Student: The target is B9 domain-containing protein 1: MAAASPSVFLLMVNGQVESAQFPEYDDLYCKYCFVYGQDWAPTAGLEEGISQIASKSQDVRQALVWNFPIDVTFKSTNPYGWPQIVLSVYGPDVFGNDVVRGYGAVHVPFSPGRHKRTIPMFVPESTSTLQKFTRP

The starting nanobody, numbered sequentially like the target, is: QVQLVESGGGLVQPGGRLRLSCAASGFILGPDSMQWYRQSPGTERELVAAILIYVGMTDYGDSVKGRFTISRDNAKTTVYLEMNSLKPEDTATYYCSATDGDTQYWGRGTQVTVSS

Folding the sequences together gives this model.
Amino acid sequence: MAAASPSVFLLMVNGQVESAQFPEYDDLYCKYCFVYGQDWAPTAGLEEGISQIASKSQDVRQALVWNFPIDVTFKSTNPYGWPQIVLSVYGPDVFGNDVVRGYGAVHVPFSPGRHKRTIPMFVPESTSTLQKFTRP
Amino acid sequence: QVQLVESGGGLVQPGGRLRLSCAASGFILGPDSMQWYRQSPGTERELVAAILIYVGMTDYGDSVKGRFTISRDNAKTTVYLEMNSLKPEDTATYYCSATDGDTQYWGRGTQVTVSS
């Protein structure tokens, strides 16, 4: 007689943050982290990481290539709160300080298998350059 | 099946306000982001506002920045576009869009007309 097993989901995430296109910026790095519901827990790997700084290629694509790995495993007893990958991209401003250049997010794919995602990146509104020059 | 239903469009005088709504259904995990686009006859669609549904980050087109606000409800199934200080050049069909992975879904659109 087979008894009903407790439901335990293991979600294994193996991949990379491959590349990005930011036409106005160079020398960028990417940070990833995961957001997930309270019933989810990491069991292996790293749930956050920071890439190396990339410079635009000299070819016509001018892509910022990181190929930065993500390897993490989560467990949960239910699918509510499914993990989402949150990406943030940083680079220097004119004073050499690191500022955010983009944020993006995507759920870990629900179906198993190999997936490739192009994630739109959004930026917070920044103080205009005119405001800095016109302050008394 | 994925469904995006816009509402709240209409006719309004310059300087007026409107609130658009877009109800999203049919997503397994919910959409990653949602956007409002607009299009006038003879022009390309332009991005008006965007929101990352779960983290809450927003972005706006330059022509609406400071006048329009995108937001979401607590259940993250509906997004809103609060349009203030409306101008005749805001006249367009407004489309709701949602991104789930690398697939983009579109609503049918709602007409906004700003005229005396």
């Amino acid at each position: 007689m087979a008894a009903a097993s407790p439901s335990v989901f293991l979600l294994m995430v193996n991949g990379q943050v491959e590349s990005a296109q930011f036409p106005e910026y160079d020398d960028l790095y990417c940070k990833y982290c995961f957001v997930y519901g309270q019933d989810w827990a990491p069991t292996a790997g790293l749930e956050e990481g920071i890439s190396q700084i990339a410079s635009k290629s000299q070819d016509v694509r001018q892509a910022l290539v990181w190929n930065f790995p993500i390897d993490v495993t989560f467990k949960s007893t239910n699918p509510y709160g499914w993990p989402q990958i949150v990406l943030s991209v940083y680079g220097p401003d004119v004073f050499g300080n690191d500022v955010v250049r983009g944020y993006g997010a995507v759920h870990v794919p629900f179906s198993p298998g190999r997936h490739k995602r192009t994630i739109p990146m959004f930026v917070p509104e920044s103080t205009s350059t005119l405001q800095k020059f016109t302050r008394p | 099946q994925v469904q995006l239903v816009e509402s709240g469009g209409g006719l309004v005088q310059p300087g007026g306000r409107l609130r658009l709504s877009c109800a999203a259904s049919g997503f397994i995990l919910g959409p990653d982001s949602m956007q409002w686009y607009r299009q006038s006859p003879g022009t390309e669609r332009e991005l008006v506002a965007a929101i990352l549904i779960y983290v809450g980050m927003t972005d706006y087109g330059d022509s609406v920045k400071g006048r329009f606000t995108i937001s979401r409800d607590n259940a993250k199934t509906t997004v809103y576009l609060e349009m203030n200080s409306l101008k005749p050049e805001d006249t367009a069909t407004y489309y709701c869009s949602a991104t789930d992975g690398d697939t983009q879904y579109w609503g049918r659109g709602t007409q906004v007309t700003v005229s005396s």

Tutor: All the structures and binding effects here are predictions, not measurements.

Student: The first step puts asparagine in place of the binder's Asp59, which lies against the target's Phe122, and alanine in place of Gly101, which grazes its Val106 and Arg117. Does this damage the interface?

Tutor: No, binding likely holds, and the starting design remains the incumbent. Asn59 adds a hydrogen bond to the target's Val123 backbone and Ala101 rests on its Arg117, with no evident net benefit.

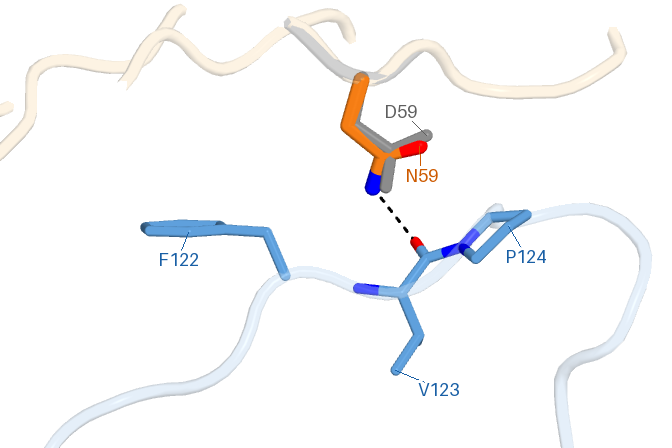
Asparagine in place of Asp59 near the target's Phe122, Val123 and Pro124, with the old side chain gray, the new one orange and target residues blue. Here and below, any dashes link polar atoms that lie close in one sampled model; some don't hold up in repeat predictions, and the text doesn't count them.

Student: Thr99 in CDR3 has no steady target contact. How would you classify serine in its place?

Tutor: As affinity-enhancing in the predictions, so it becomes the incumbent. The pose shifts: Ser99 meets the target's Pro120, Asp32 its Ala105 and Gln35 its Phe122, while Ile28 and Met57 each lose a contact. Shedding a methyl group may let the binder settle differently.

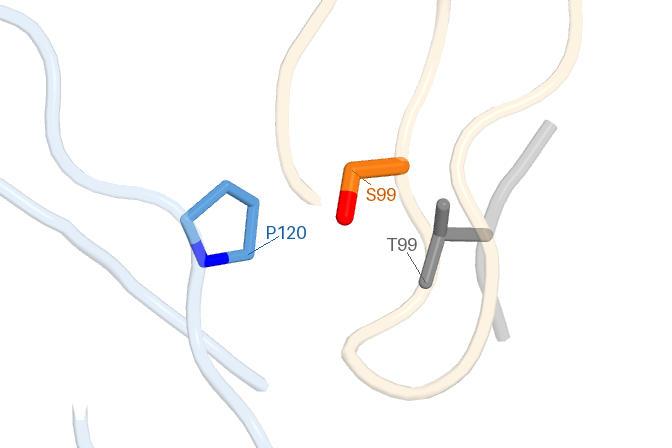
Serine in place of Thr99, with the target's Pro120.

Student: In CDR2, Tyr54 lies against the target's Gln84 and His107, and Asp59 now against its Pro124. How would binding shift with asparagine in place of Tyr54 and serine in place of Asp59?

Tutor: It would probably strengthen greatly, and both changes carry forward. Asn54 hydrogen-bonds to the target's Gln84 and His107, which may prefer a compact amide to a ring. Ser59 touches the target's Phe122 and bonds to its Val123 backbone, and Met57 regains its Pro124. Neither change can be credited alone.

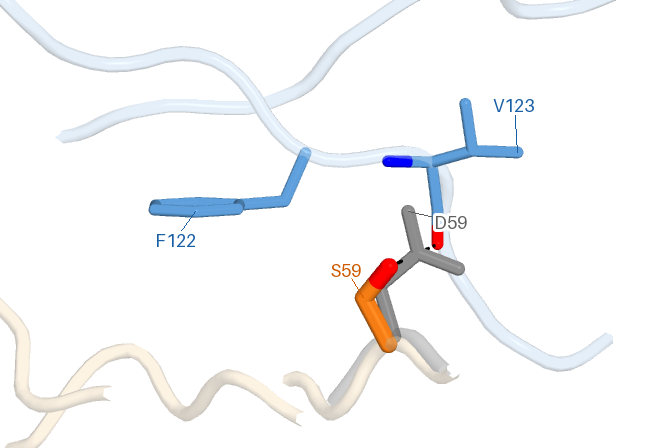
Serine in place of Asp59, with the target's Phe122 and Val123.

Student: Ala50 sits against the target's Phe122. Would threonine in its place improve our hit?

Tutor: No, it is a predicted setback. Thr50 still touches the ring, but Ser59 loses it, Ser99 leaves the target's Pro120, and Gly101 loses a backbone hydrogen bond to its Thr118. The branched side chain may nudge the surfaces apart.

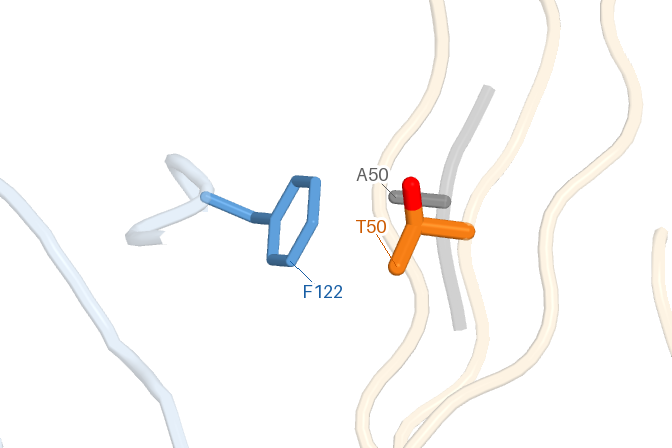
Threonine in place of Ala50, with the target's Phe122.

Student: Asp32 in CDR1 hydrogen-bonds to the target's Gln84 and His107, including the latter's backbone, and touches its Ala105 and Val106. Is binding lost with leucine in its place?

Tutor: Yes, predicted binding declines steeply, and no reliable pose emerges. Leucine is similar in size, but its side chain cannot hydrogen-bond, so it probably leaves those polar partners unsatisfied.

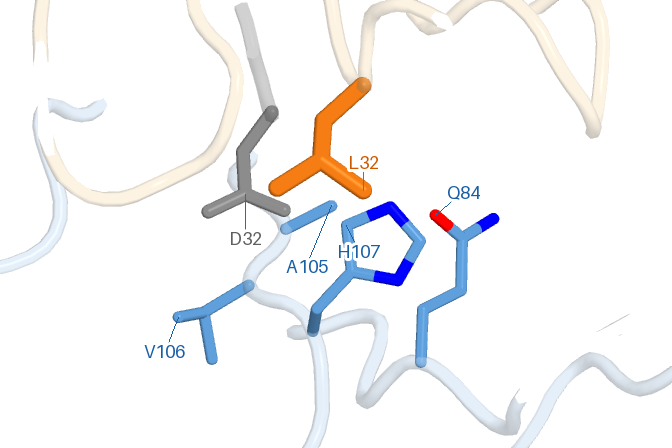
Leucine in place of Asp32, with the target's Gln84, Ala105, Val106 and His107.

Student: Asp100 brushes the target's Val106 and Arg117, and Asp102 rests on that arginine. Is lysine in place of Asp100, with glutamate in place of Asp102, deleterious?

Tutor: Yes, severely so in the model. Lys100 bonds to the target's His107 and Glu102 touches its Thr118, but Leu29 loses His107, Asp32 its bond to Gln84, and Gly101 its backbone bond. Lysine may intrude on an established network, though either change could be responsible.

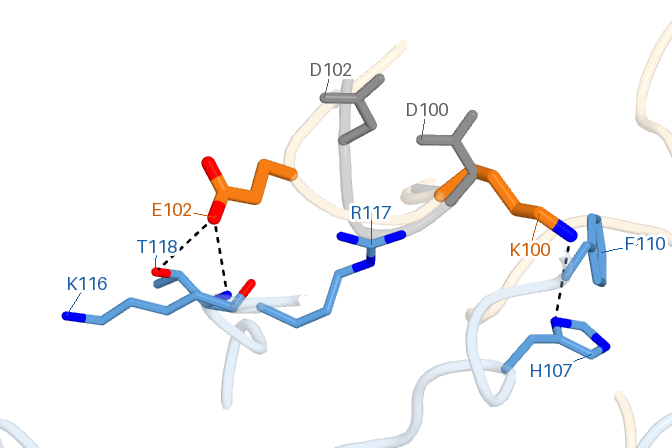
Lysine in place of Asp100 and glutamate in place of Asp102, with the target's His107, Arg117 and Thr118.

Student: Leu29 nestles against the target's Trp82, His107 and Phe110, and Gly101 has that backbone bond to its Thr118. Does asparagine in place of Leu29, with glutamate in place of Gly101, harm the interface?

Tutor: Yes, binding likely suffers badly. Glu101 forms a salt bridge with the target's Arg117 but drops the backbone bond. Asn29 misses its Trp82, and Asn54 loses a bond to its His107. That aromatic patch plausibly favors a hydrophobic partner, but the pair cannot be separated.

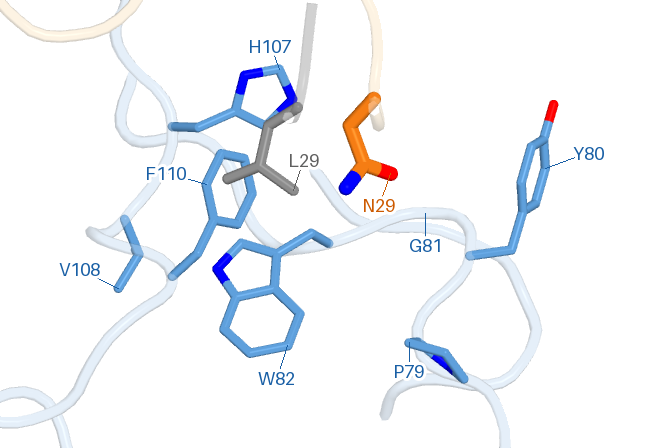
Asparagine in place of Leu29, with the target's Trp82, His107 and Phe110.

Student: Gln35 touches the target's Phe122. Which class does isoleucine in its place fall into?

Tutor: Neutral for predicted affinity, so the incumbent stays. Ile35 touches the same ring, suggesting that the glutamine's amide is dispensable.

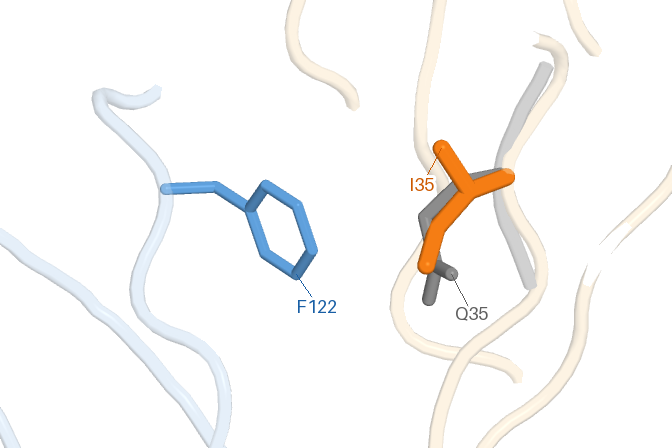
Isoleucine in place of Gln35, with the target's Phe122.

Student: Leu52 lies over the target's Tyr103 and Gly104, while Ser59 contacts its Phe122 and Val123. What happens to binding with methionine in place of Leu52 and aspartate in place of Ser59?

Tutor: It would likely weaken sharply, with no dependable pose to inspect. Earlier designs do dock with Asp59, which casts some suspicion on the more flexible methionine without isolating it.

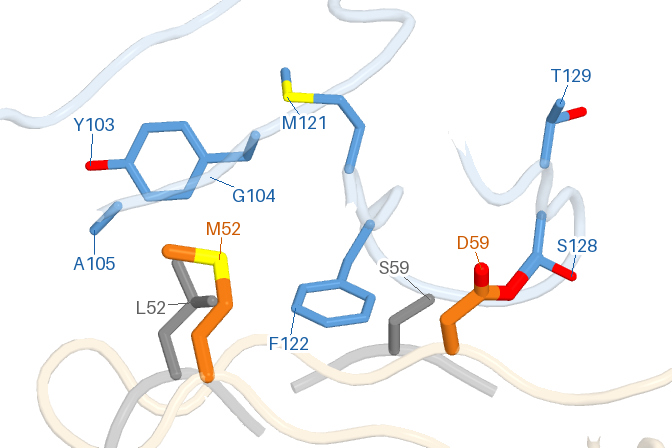
Methionine in place of Leu52 and aspartate in place of Ser59, with the target's Tyr103, Gly104 and Phe122.

Student: Thr58 and Gly101 bond backbone to backbone with the target's Glu125 and Thr118, respectively. Would asparagine in place of Thr58 and tryptophan in place of Gly101 improve on the incumbent?

Tutor: No, the model shows a setback. Asn58 keeps its bond. Trp101 reaches the target's Pro109, Phe110 and Arg117 but gives up the Thr118 bond, and Ser59 and Ser99 each lose a contact. The added bulk may displace CDR3.

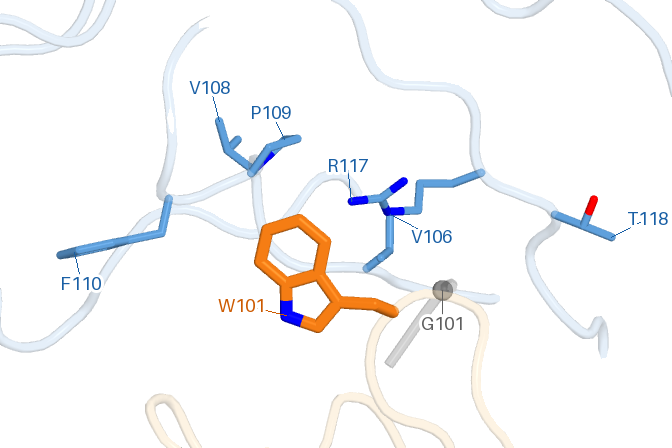
Tryptophan in place of Gly101, with the target's Pro109, Phe110, Arg117 and Thr118.

Student: Take leucine in place of both Asp32, the partner of the target's Gln84 and His107, and Ala50, beside its Phe122. Is binding lost?

Tutor: Yes, computed binding falls drastically, with no credible pose. Leu32 does that by itself, so we learn little about Leu50 except that it offers no rescue.

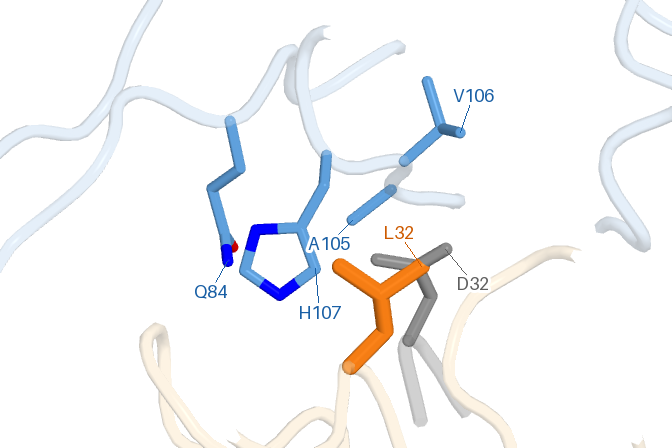
Leucine in place of Asp32, with the target's Gln84 and Ala105 through His107.

Student: Ile28 now has no steady contact, and Thr58 holds the target's Glu125 through the backbone. Is threonine in place of Ile28, with arginine in place of Thr58, detrimental?

Tutor: No, it is predicted to be advantageous, and this becomes the incumbent. Arg58 keeps the backbone bond, lies along the target's Glu125 and forms a salt bridge with it. Thr28 only skims its Phe110. Charge pairing is the likelier explanation, though the changes come together.

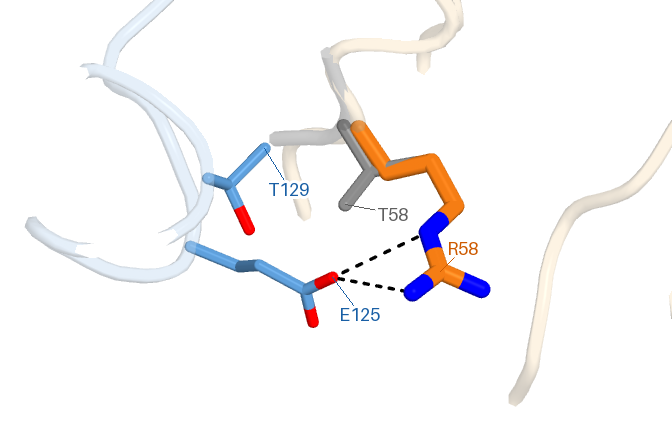
Arginine in place of Thr58, with the target's Glu125 and Thr129.

Student: Ala50 touches the target's Phe122, and Ser99 its Pro120. Does leucine in place of Ala50, with aspartate in place of Ser99, hurt the interface?

Tutor: Yes, binding likely suffers heavily. Leu50 touches the target's Phe122, but Gln35 and Leu52 lose it, suggesting crowding. Asp99 finds no steady partner, and a new salt bridge from Asp102 to the target's Arg117 does not compensate.

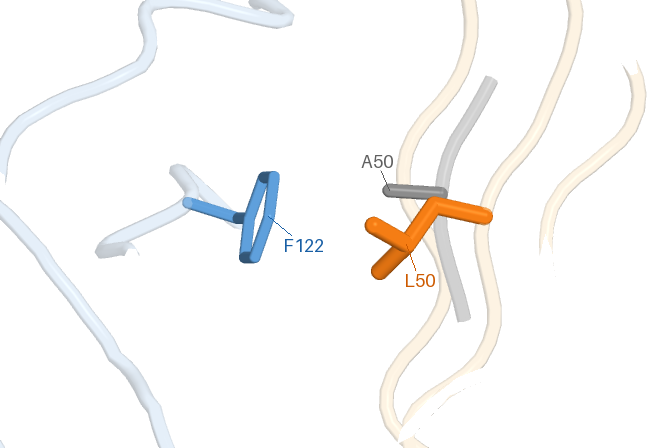
Leucine in place of Ala50, with the target's Phe122.

Student: Ser33 grazes the target's Pro120 and Phe122, and Leu52 covers its Tyr103, Gly104 and Phe122. How do you classify histidine in place of Ser33 with tryptophan in place of Leu52?

Tutor: As strongly affinity-reducing, by prediction. His33 meets the target's Pro120 and Trp52 extends to its Ala105, but Gln35, Ser99 and Gly101 lose their contacts. Two added rings may overfill the space.

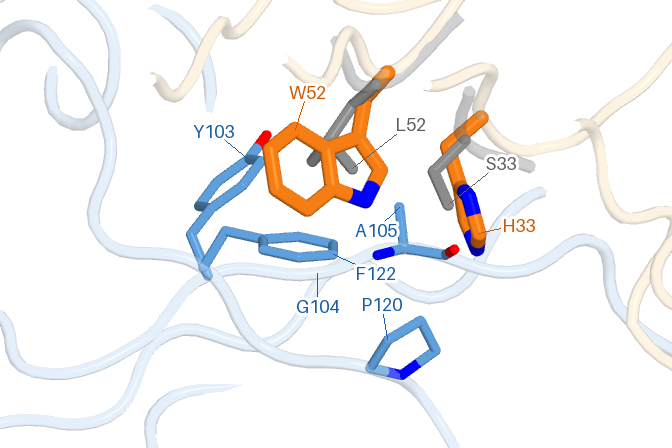
Histidine in place of Ser33 and tryptophan in place of Leu52, with the target's Tyr103 through Ala105, Pro120 and Phe122.

Student: Gly56 has no steady contact, while Gly101 bonds to the target's Thr118. How would binding respond to aspartate in place of Gly56 and asparagine in place of Gly101?

Tutor: It would likely weaken. Asp56 finds no partner, and Asn101 trades the backbone bond for a hydrogen bond to the target's Arg117. As with glutamate and tryptophan at 101, Ser99 leaves the target's Pro120, hinting that larger residues reshape the loop, though each comes with a second change.

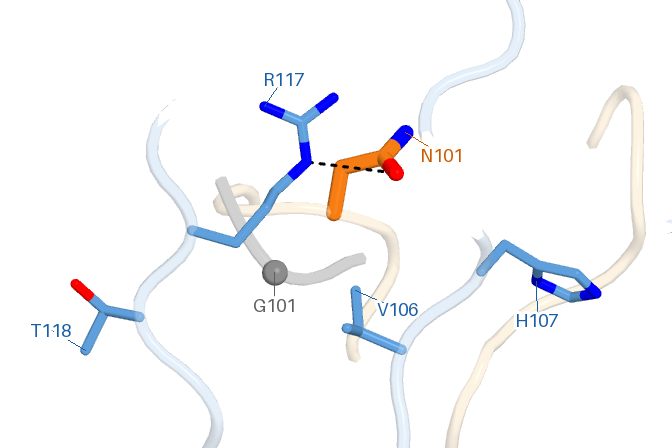
Asparagine in place of Gly101, with the target's Arg117 and Thr118.

Student: Would proline in place of Ser99, which rests on the target's Pro120, give us a better hit?

Tutor: No, a setback is expected. Pro99 makes only glancing contact, Gly101 loses its bond to the target's Thr118, and Asp102 leaves its Arg117. Proline's rigid backbone probably distorts CDR3.

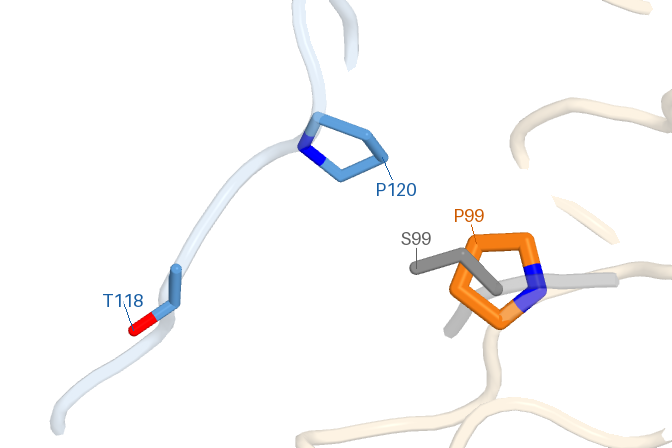
Proline in place of Ser99, with the target's Thr118 and Pro120.

Student: Arg58 pairs with the target's Glu125, and Ser99 touches its Pro120. Is binding lost with lysine in place of Arg58 and leucine in place of Ser99?

Tutor: Yes, modelled binding declines. Lys58 keeps the charge but loses both salt bridge and backbone bond, so charge alone seems insufficient. Leu99 reaches the target's Pro120 and Phe122, while Gly101 loses its backbone bond. Either change may contribute.

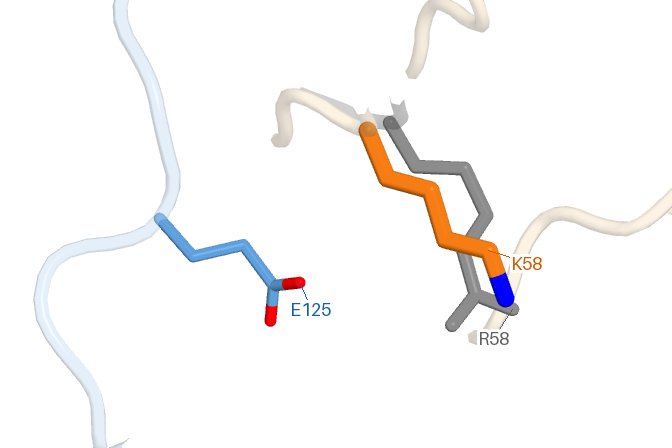
Lysine in place of Arg58, with the target's Glu125.

Student: Is serine in place of Leu52, over the target's Tyr103, Gly104 and Phe122, deleterious?

Tutor: Yes, markedly so in the predictions, and no trustworthy pose remains. Serine probably leaves a hydrophobic gap. Since the methionine and tryptophan variants also fare poorly, leucine's shape may matter too.

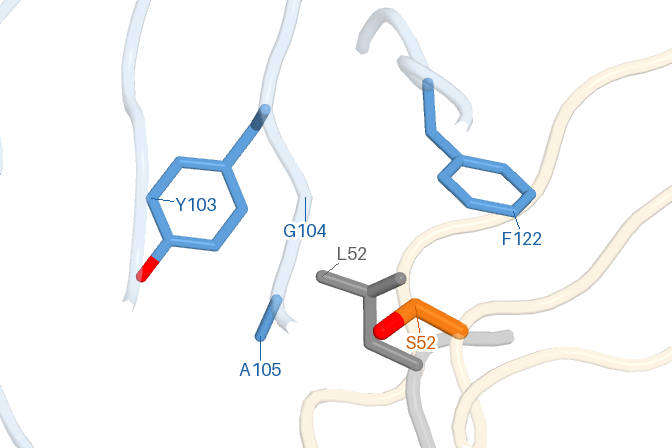
Serine in place of Leu52, with the target's Tyr103, Gly104, Ala105 and Phe122.

Student: Which design is best overall?

Tutor: The incumbent, carrying Thr28, Asn54, Arg58, Ser59 and Ser99. It has a confidently modelled interface and is predicted to bind far better than the start: QVQLVESGGGLVQPGGRLRLSCAASGFTLGPDSMQWYRQSPGTERELVAAILINVGMRSYGDSVKGRFTISRDNAKTTVYLEMNSLKPEDTATYYCSASDGDTQYWGRGTQVTVSS

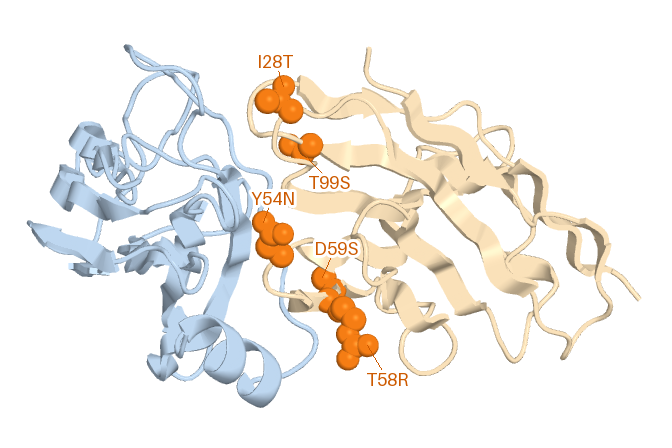
The final complex, with the target pale blue, the binder pale orange and side chains that differ from the start as orange spheres.

Student: What does this target want from a binder?

Tutor: The predictions favor compact polar partners for the target's Gln84 and His107, supplied by Asp32 and Asn54. They favor leucine at binder position 52 over its Tyr103, Gly104 and Phe122, and probably at 29 against its Trp82 and Phe110. Arg58 suits the target's Glu125, and Ser59 its Val123 backbone.

Elsewhere they favor small residues: Ala50 beside the target's Phe122, Ser99 at its Pro120 and Gly101 at its Thr118. Position 35 accepts glutamine or isoleucine. They argue against removing Asp32's hydrogen bonds, shrinking Leu52, stiffening position 99, or adding bulk that gains one contact while displacing established ones.